# Reshaping a minibinder for putidaredoxin

The target was putidaredoxin, from Pseudomonadota.

Target sequence: MSQEIILHYKSADGTIRTVDARVGDSVMDTAVQNDVDEVVAECGGSLICATCHVYLDESTAALFAEPDDMELEMLEGVAAERRENSRLSCQLIIKPELAGHTIETPERQ

Starting minibinder: SRKEFFREYAPKNLSPREALEIADAAYFNVLRLDSPKKARRIAEIGAYFVGFQHPSKVRELRDRFKRSGHRFGDAAVEAIDEVLADLAQ

Co-folded model of the target and the binder:
């Protein structure tokens, strides 16, 4: 049985997209499936392309494990500003506790 | 070492087609970047991911950057040459 939650994507211009997200899908896949164009995902989640870059606020980041060493390497190559709260959304698997949270997309990929 | 780090994470059992797809992804990712440091990092990752099994495809990627005219193409080529040298050890 899959559970759905509400998830928000906030673009750099402040526009918010609200979507139904399935627990077990990645944040990247959910964005692509809901036409959140700020997540490009050109390589389908392979770690070679860093076009699934997002920012997490403190409460949202706390829901996930720290990025592994390969994610940290890829984050050095994201097109937008790398911040302390940068993640690759392909690595973020939707869980029930994410309900109602907001994922910020960068100004460019 | 960077070679052993990337050996751990690199895809296994790549067909030539899969290798070209990864190389293409690295190429187009670099074209979107705004600094030589970022270009070197993405090119390095792509070159290791492909080069353990398909070094000829890495040389093709390098040649593609040489032809590109992109302002960070030279940084990508430098990174790829370092990877090729490392893999040859």
């Amino acid at each position: 049985m899959s559970q759905e939650i509400i998830l928000h994507y906030k673009s750099a211009d402040g526009t918010i997209r609200t979507v139904d997200a399935r627990v077990g899908d990645s944040v990247m896949d959910t964005a692509v499936q809901n036409d959140v164009d700020e997540v490009v995902a050109e390589c389908g989640g392979s770690l070679i392309c860093a076009t699934c870059h997002v920012y997490l606020d403190e409460s949202t980041a706390a829901l996930f494990a720290e990025p592994d060493d390969m994610e940290l390497e890829m984050l050095e190559g994201v097109a937008a500003e790398r911040r302390e709260n940068s993640r690759l959304s392909c690595q973020l698997i939707i869980k029930p506790e994410l309900a109602g949270h907001t994922i910020e997309t960068p100004e460019r990929q | 070492s960077r070679k052993e780090f990337f050996r751990e994470y690199a895809p296994k059992n790549l067909s030539p087609r899969e290798a070209l797809e990864i190389a293409d992804a690295a190429y187009f990712n670099v074209l979107r970047l705004d600094s030589p440091k970022k270009a070197r990092r993405i090119a390095e990752i792509g070159a290791y991911f492909v080069g353990f099994q398909h070094p000829s495809k890495v040389r093709e990627l390098r040649d593609r950057f040489k032809r590109s005219g992109h302002r960070f193409g030279d940084a990508a080529v430098e990174a790829i040459d370092e990877v090729l040298a490392d893999l040859a050890q």

Every structure and binding outcome here was predicted by computer rather than measured.

## 1. F5A

In the F5A mutant, the predicted interaction with the target was greatly weakened. In the starting design, F5 on the binder's first helix lay against the target's D69, M70 and E73. Alanine cut that ring back to a methyl group, and no reliable binding pose emerged, suggesting that the ring had helped seat the helix. The starting design remained the current lead.

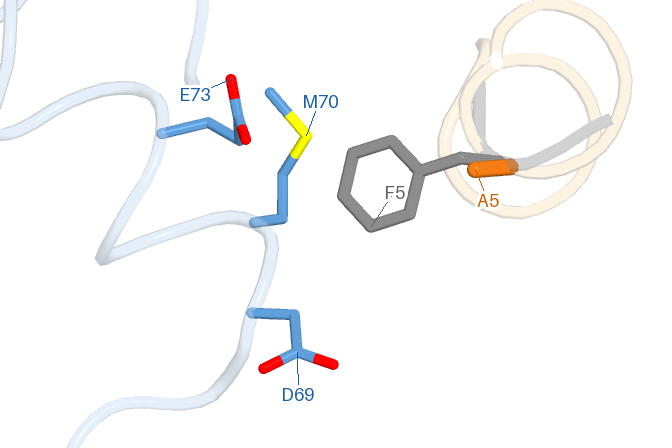
F5A laid onto the starting pose, with the old side chain in gray, the new one in orange and target residues D69, M70 and E73 in blue. In every panel, a dashed line is a polar contact in that particular model; the text goes by what most predictions agree on, which may be fewer bonds.

## 2. R41H

R41H outperformed the current lead in predicted binding. On the binder's third helix, arginine had formed a salt bridge with the target's E73 and rested against E76. Histidine gave up the salt bridge, but hydrogen-bonded to the E73 backbone and packed against both glutamates. Its compact ring may have fitted this helical surface better than a long, flexible chain.

Elsewhere, binder residues F6, A25 and F28 gained contacts with the target's E73, C43 and E42, respectively. R41H was carried forward.

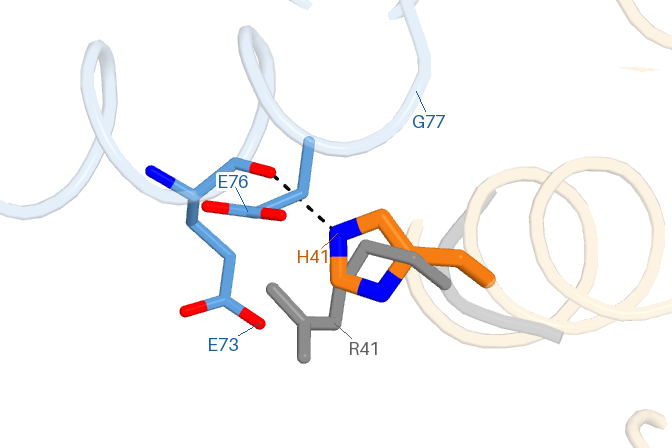
R41H beside target residues E73, E76 and G77.

## 3. F49L

Modelling F49L suggested essentially unchanged binding. Leucine, on the binder's third helix, leaned on the target's M70 as phenylalanine had, so an aromatic ring seemed unnecessary for this hydrophobic contact. Binder N29 gained a hydrogen bond to the backbone of target A50, while binder I22 and I45 lost touch with target I48 and M70, respectively. The current lead kept F49.

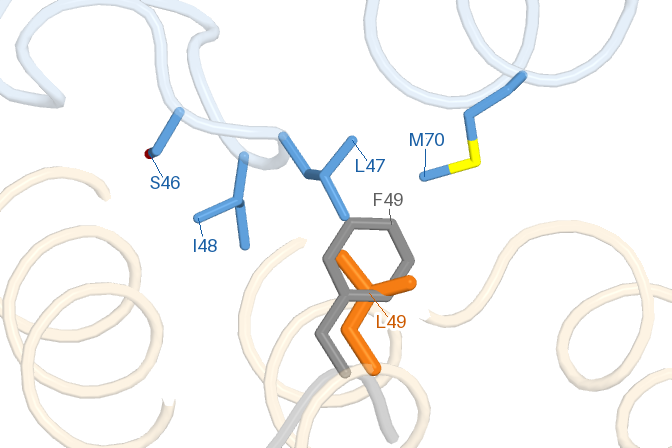
F49L with target residues S46, L47, I48 and M70.

## 4. R2G and H41N

With R2G and H41N, predicted affinity was far lower than the current lead's. Glycine removed the salt bridge from the binder's first helix to the target's E73. Asparagine at 41 hydrogen-bonded to both the backbone and side chain of E73, but lacked histidine's packing against E73 and E76. The binder's F5 and F6 also came away from E73. Lost charge pairing, lost packing or glycine's tendency to loosen helices could each have contributed, and neither mutation was kept.

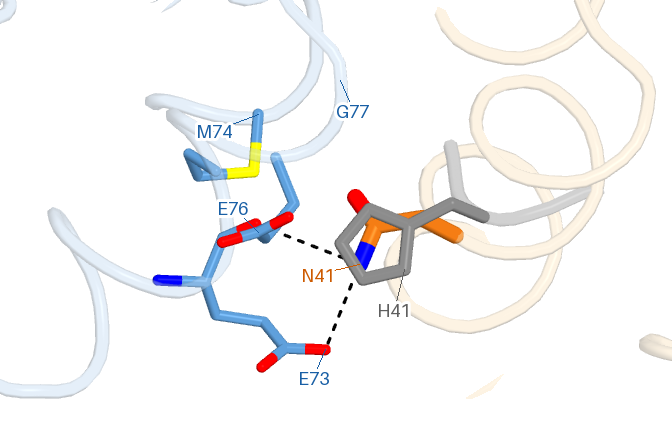
H41N among target residues E73, M74, E76 and G77.

## 5. H41K and F49P

In the mutant combining H41K and F49P, the computed interaction was much weaker. Lysine behaved like the original arginine, forming a salt bridge with the target's E73 and touching E76, without histidine's backbone hydrogen bond. Proline at 49 lost the contact with target M70, as did nearby binder I45. Proline lacks the amide hydrogen that helices rely on and may have distorted the third helix, though its effect could not be separated from lysine's. Both were discarded.

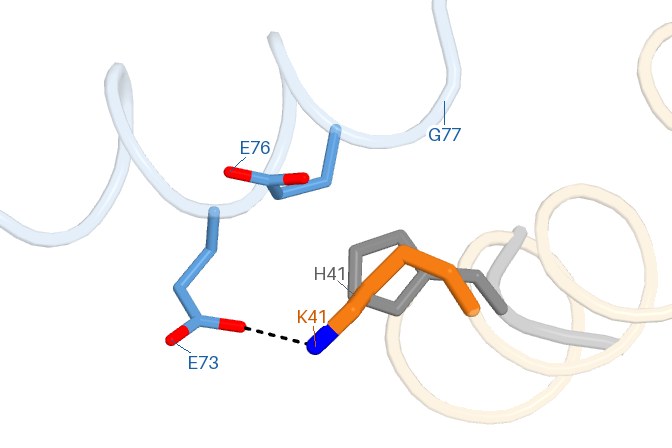
H41K next to target residues E73, E76 and G77.

## 6. L33F

L33F fell far behind the current lead in predicted binding. L33 sat in the loop between the binder's second and third helices, against the target's A79. With phenylalanine, the complex could not be modelled with confidence. The larger, stiffer side chain may not have fitted there, and leucine stayed.

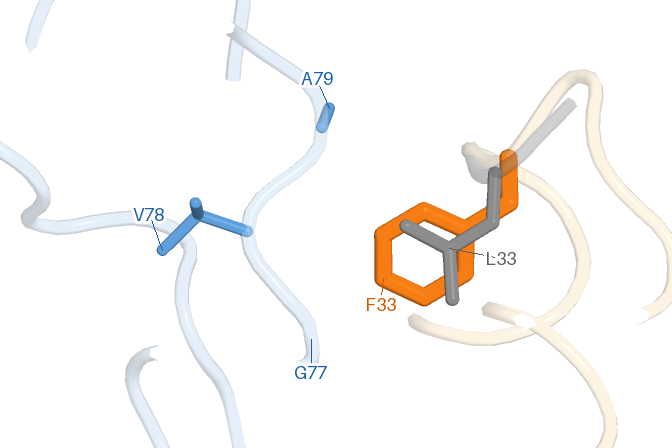
L33F near target residues G77, V78 and A79.

## 7. F6A

The prediction for F6A pointed to much poorer binding. F6, on the binder's first helix, had pressed against the target's M70 and E73, whereas alanine made no lasting contact. Binder I45 also lost M70. A new contact between binder Y9 and target D69 did not compensate, nor did separating the like charges of binder E44 and target E73. Covering the methionine probably mattered more, and F6 was retained.

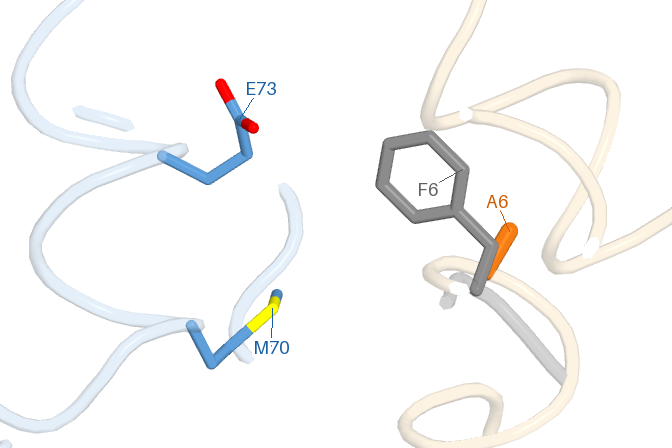
F6A with target residues M70 and E73.

## 8. A25Y and N29L

Together, A25Y and N29L gave higher predicted affinity than the current lead. Both sat on the binder's second helix, facing a target loop. A25 had touched only the target's C43, but tyrosine spread across E42, C43, G44 and L47 and hydrogen-bonded to the backbone of E42 and A50. A broad ring with a polar tip plausibly suited a loop offering exposed backbone.

At 29, leucine traded asparagine's hydrogen bond to the target's I48 backbone and its contact with C49 for packing against A50. Binder K38 and H41 also gained hydrogen bonds, to the target's A80 backbone and E73 side chain, respectively. This mutant could not apportion the credit, and both mutations joined R41H in the current lead.

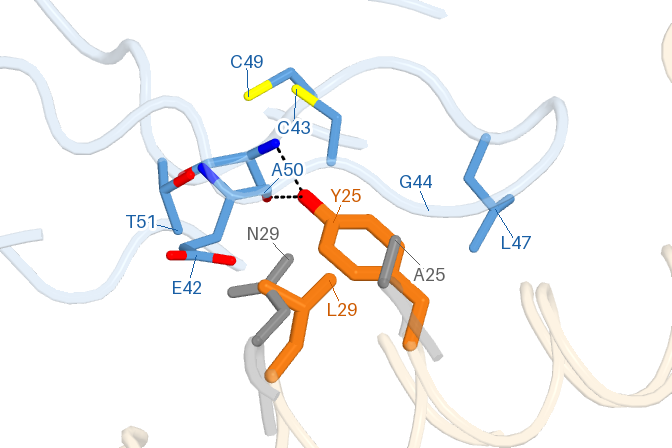
A25Y and N29L with target residues E42, C43, G44, L47, C49, A50 and T51.

## 9. L33Q

In the L33Q mutant, the modelled interaction was sharply weakened. Glutamine put a polar amide where the binder's leucine had met the methyl group of target A79, and no dependable pose resulted. Taken with L33F, this suggested that the position needed both leucine's shape and its hydrophobicity. The current lead was unchanged.

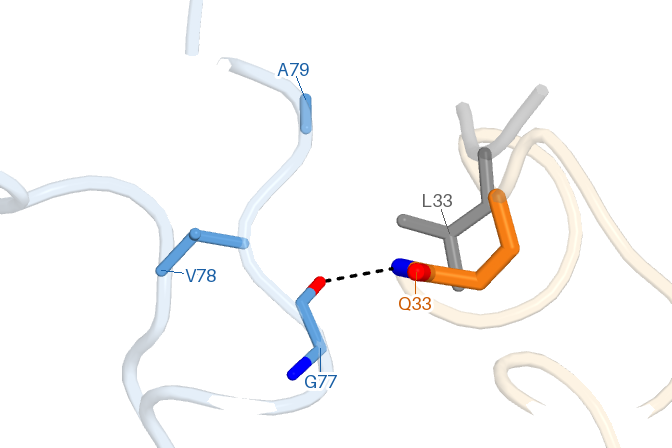
L33Q beside target residues G77, V78 and A79.

## 10. F49K

F49K was predicted to underperform the current lead by a wide margin. The binder's F49 had rested on the target's L47 and M70. Lysine still reached both and added a hydrogen bond to the S46 backbone, so the contacts alone did not explain the drop. One likely cost was placing a charge between hydrophobic side chains. The mutation was dropped.

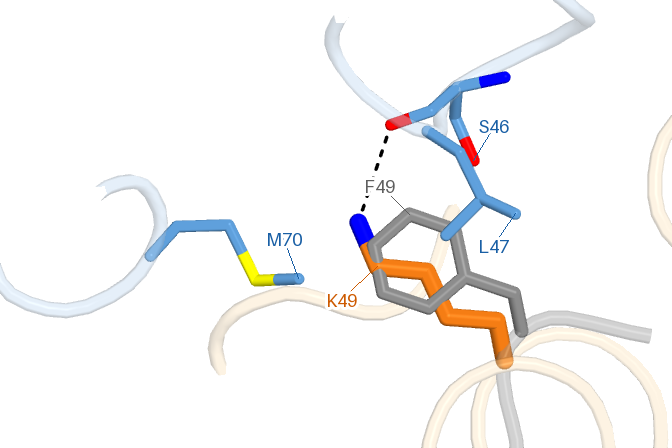
F49K among target residues S46, L47 and M70.

## 11. F49W

Modelling F49W suggested far poorer binding. Tryptophan kept the aromatic character of the binder residue facing the target's L47 and M70, yet the binder could no longer be placed reliably. Since the smaller leucine had been tolerated earlier, excess bulk was a reasonable explanation. F49 stayed.

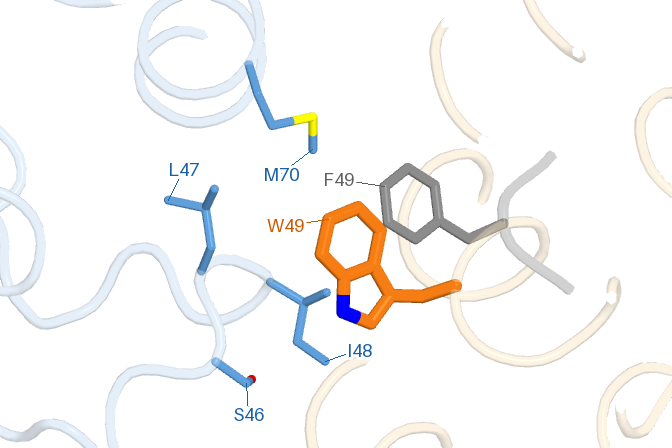
F49W near target residues S46, L47, I48 and M70.

## 12. F5L and Y25A

With F5L and Y25A, expected affinity was much lower than the current lead's. Leucine at 5 held on to the target's D69 and E73 but lost M70. Alanine at 25 gave up tyrosine's hydrogen bonds and packing, and merely grazed target S46. Binder R32 also lost its backbone hydrogen bond to target R108. Two separate patches had thinned at once, so either could have driven the decline. Neither mutation was kept.

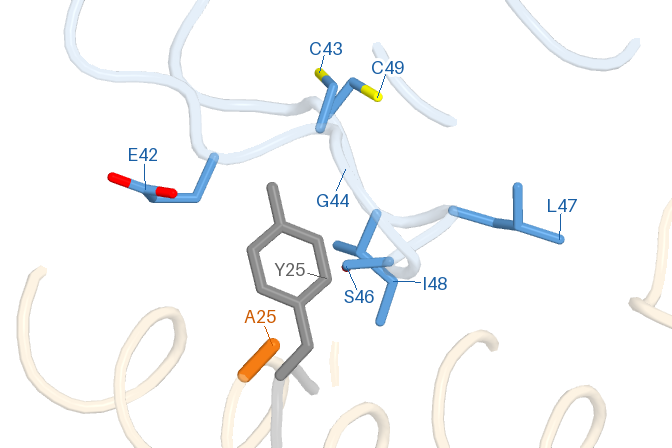
Y25A with target residues E42, C43, G44 and S46 through C49.

## 13. F5Y and Y25V

In the mutant carrying F5Y and Y25V, the predicted interaction was severely weakened. F5Y added a hydroxyl to the ring that had met the target's D69, M70 and E73. Y25V put a short, branched side chain, unable to hydrogen-bond, where tyrosine had reached the backbone of target E42 and A50. Without a trustworthy pose, the cause remained open, and the current lead stood.

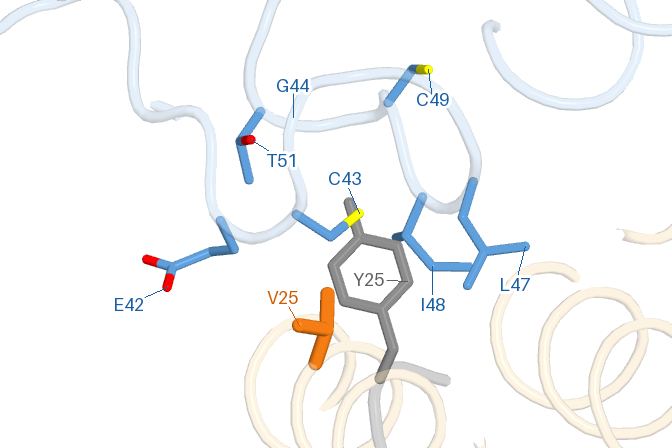
Y25V with target residues E42, C43, G44, L47, I48, C49 and T51.

## 14. F5I and F49Y

The pairing of F5I and F49Y trailed far behind the current lead in computed binding. Isoleucine only brushed the target's D69 and M70 and no longer met E73, while tyrosine at 49 kept target M70 but lost L47. Farther away, binder L33 and K38 lost contacts with target A79 and A80, respectively. Looser packing around M70 may have shifted the binder, but neither mutation could be singled out. Both were set aside.

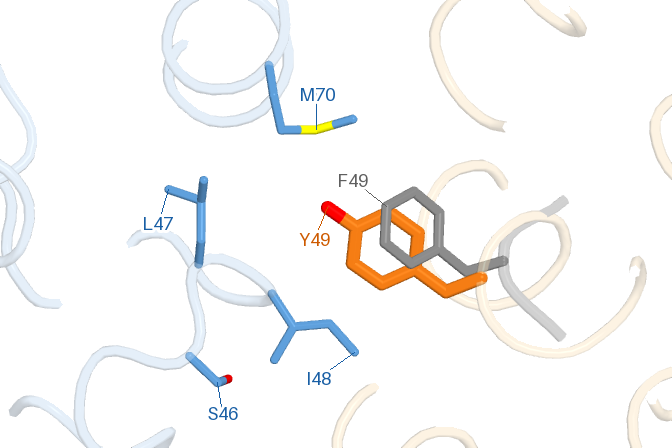
F49Y beside target residues S46, L47, I48 and M70.

## 15. D34E

The prediction for D34E indicated about the same binding as the current lead. In the binder's loop, glutamate preserved aspartate's salt bridge with the target's R108 and added some packing against it. Either acidic side chain apparently reached the arginine, and the extra contact brought no clear benefit. D34 was retained.

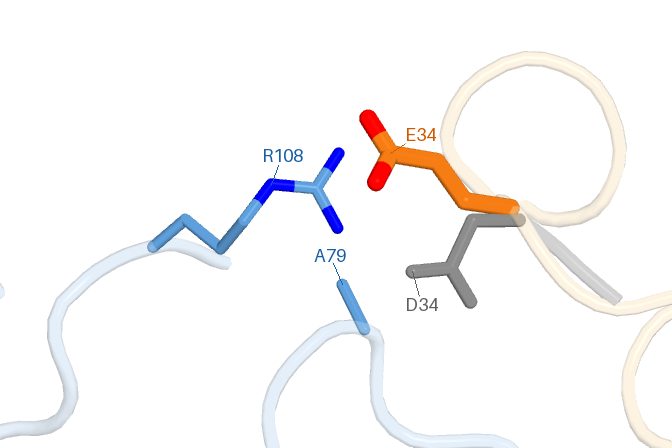
D34E with target residues A79 and R108.

## 16. F6L and F28Y

For F6L with F28Y, predicted affinity was far below the current lead's. The binder's F6 had touched target M70, and F28, on the second helix, had lain against target E42. Neither replacement held a stable contact, and binder I45 lost target M74. Leucine may have lacked the reach, or tyrosine's hydroxyl may have been hard to accommodate. Both phenylalanines stayed.

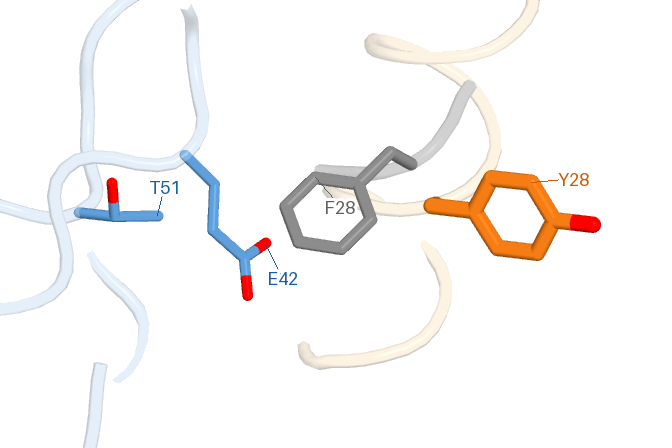
F28Y near target residues E42 and T51.

## 17. Y9K and H41R

In the mutant with Y9K and H41R, the modelled interaction was greatly weakened. Y9K replaced a ring on the binder's first helix, which had covered the target's M70, with a charged chain. H41R removed the histidine that had hydrogen-bonded to target E73. No convincing pose emerged to show which mattered more, although arginine had already fared worse than histidine. Neither mutation was adopted.

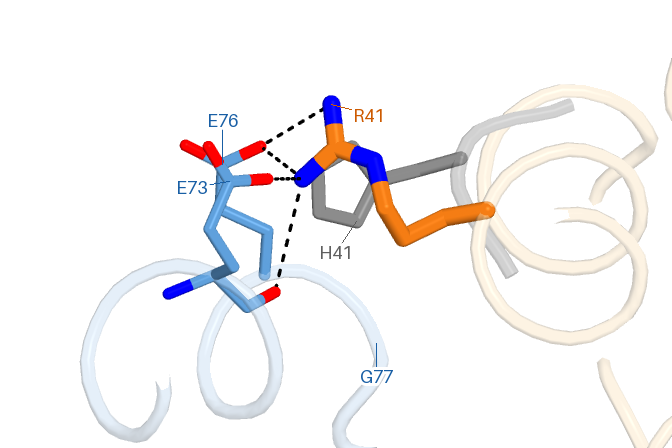
H41R beside target residues E73, E76 and G77.

## 18. Y25A

Modelling Y25A alone suggested much poorer binding. Alanine only skimmed the target's S46, where tyrosine had packed along the loop and bonded to its backbone. Binder F28 lost target E42, and binder R32 lost its backbone hydrogen bond to target R108. New contacts from binder L29 and I45 to target I48 did not make up the difference. This isolated Y25 as important when L29 was present, and it was kept.

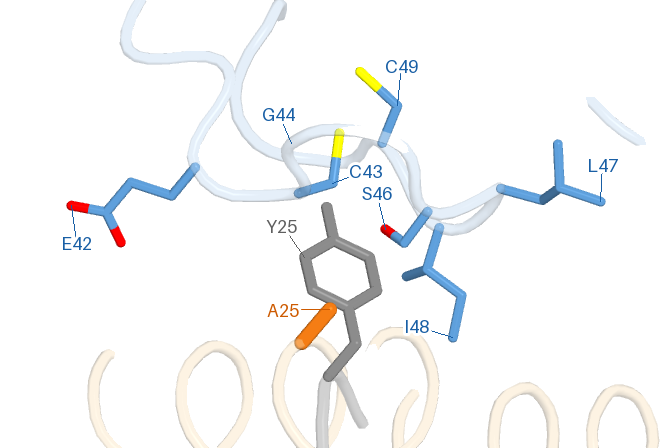
Y25A among target residues E42, C43, G44 and S46 through C49.

## The final design

The best design carried A25Y, N29L and R41H. It was predicted to bind far better than the starting design, with a confidently modelled interface.

Final sequence: SRKEFFREYAPKNLSPREALEIADYAYFLVLRLDSPKKARHIAEIGAYFVGFQHPSKVRELRDRFKRSGHRFGDAAVEAIDEVLADLAQ

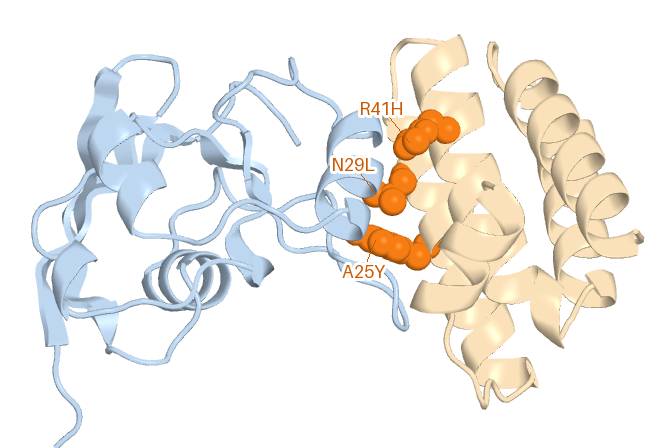
The final complex, with the target in pale blue, the binder in pale orange and the side chains changed by A25Y, N29L and R41H as orange spheres.

## What putidaredoxin wants from a binder

The predictions favored hydrophobic cover around the target's M70, supplied by binder F5, F6, Y9, I45 and F49. Alanine at 5 or 6 was strongly disfavored. Position 49 suited phenylalanine, or leucine in the earlier design where it was tried, but neither charged lysine nor bulkier tryptophan.

They also favored rings that could both pack and hydrogen-bond: tyrosine at binder position 25, against the target loop from E42 to A50, and histidine at 41, against target E73 and E76. Leucine at 29 accompanied the tyrosine, though its own contribution was never isolated.

In the binder's loop, the predictions preferred leucine at 33 over phenylalanine or glutamine beside target A79, and accepted either acid at 34 opposite target R108. The final model also retained binder R2's salt bridge to target E73 and hydrogen bonds from binder R32 and K38 to the target backbone, none tested alone. Overall, the predictions favored close-fitting side chains and disfavored stripping away interface rings or adding charge or bulk at snug hydrophobic sites.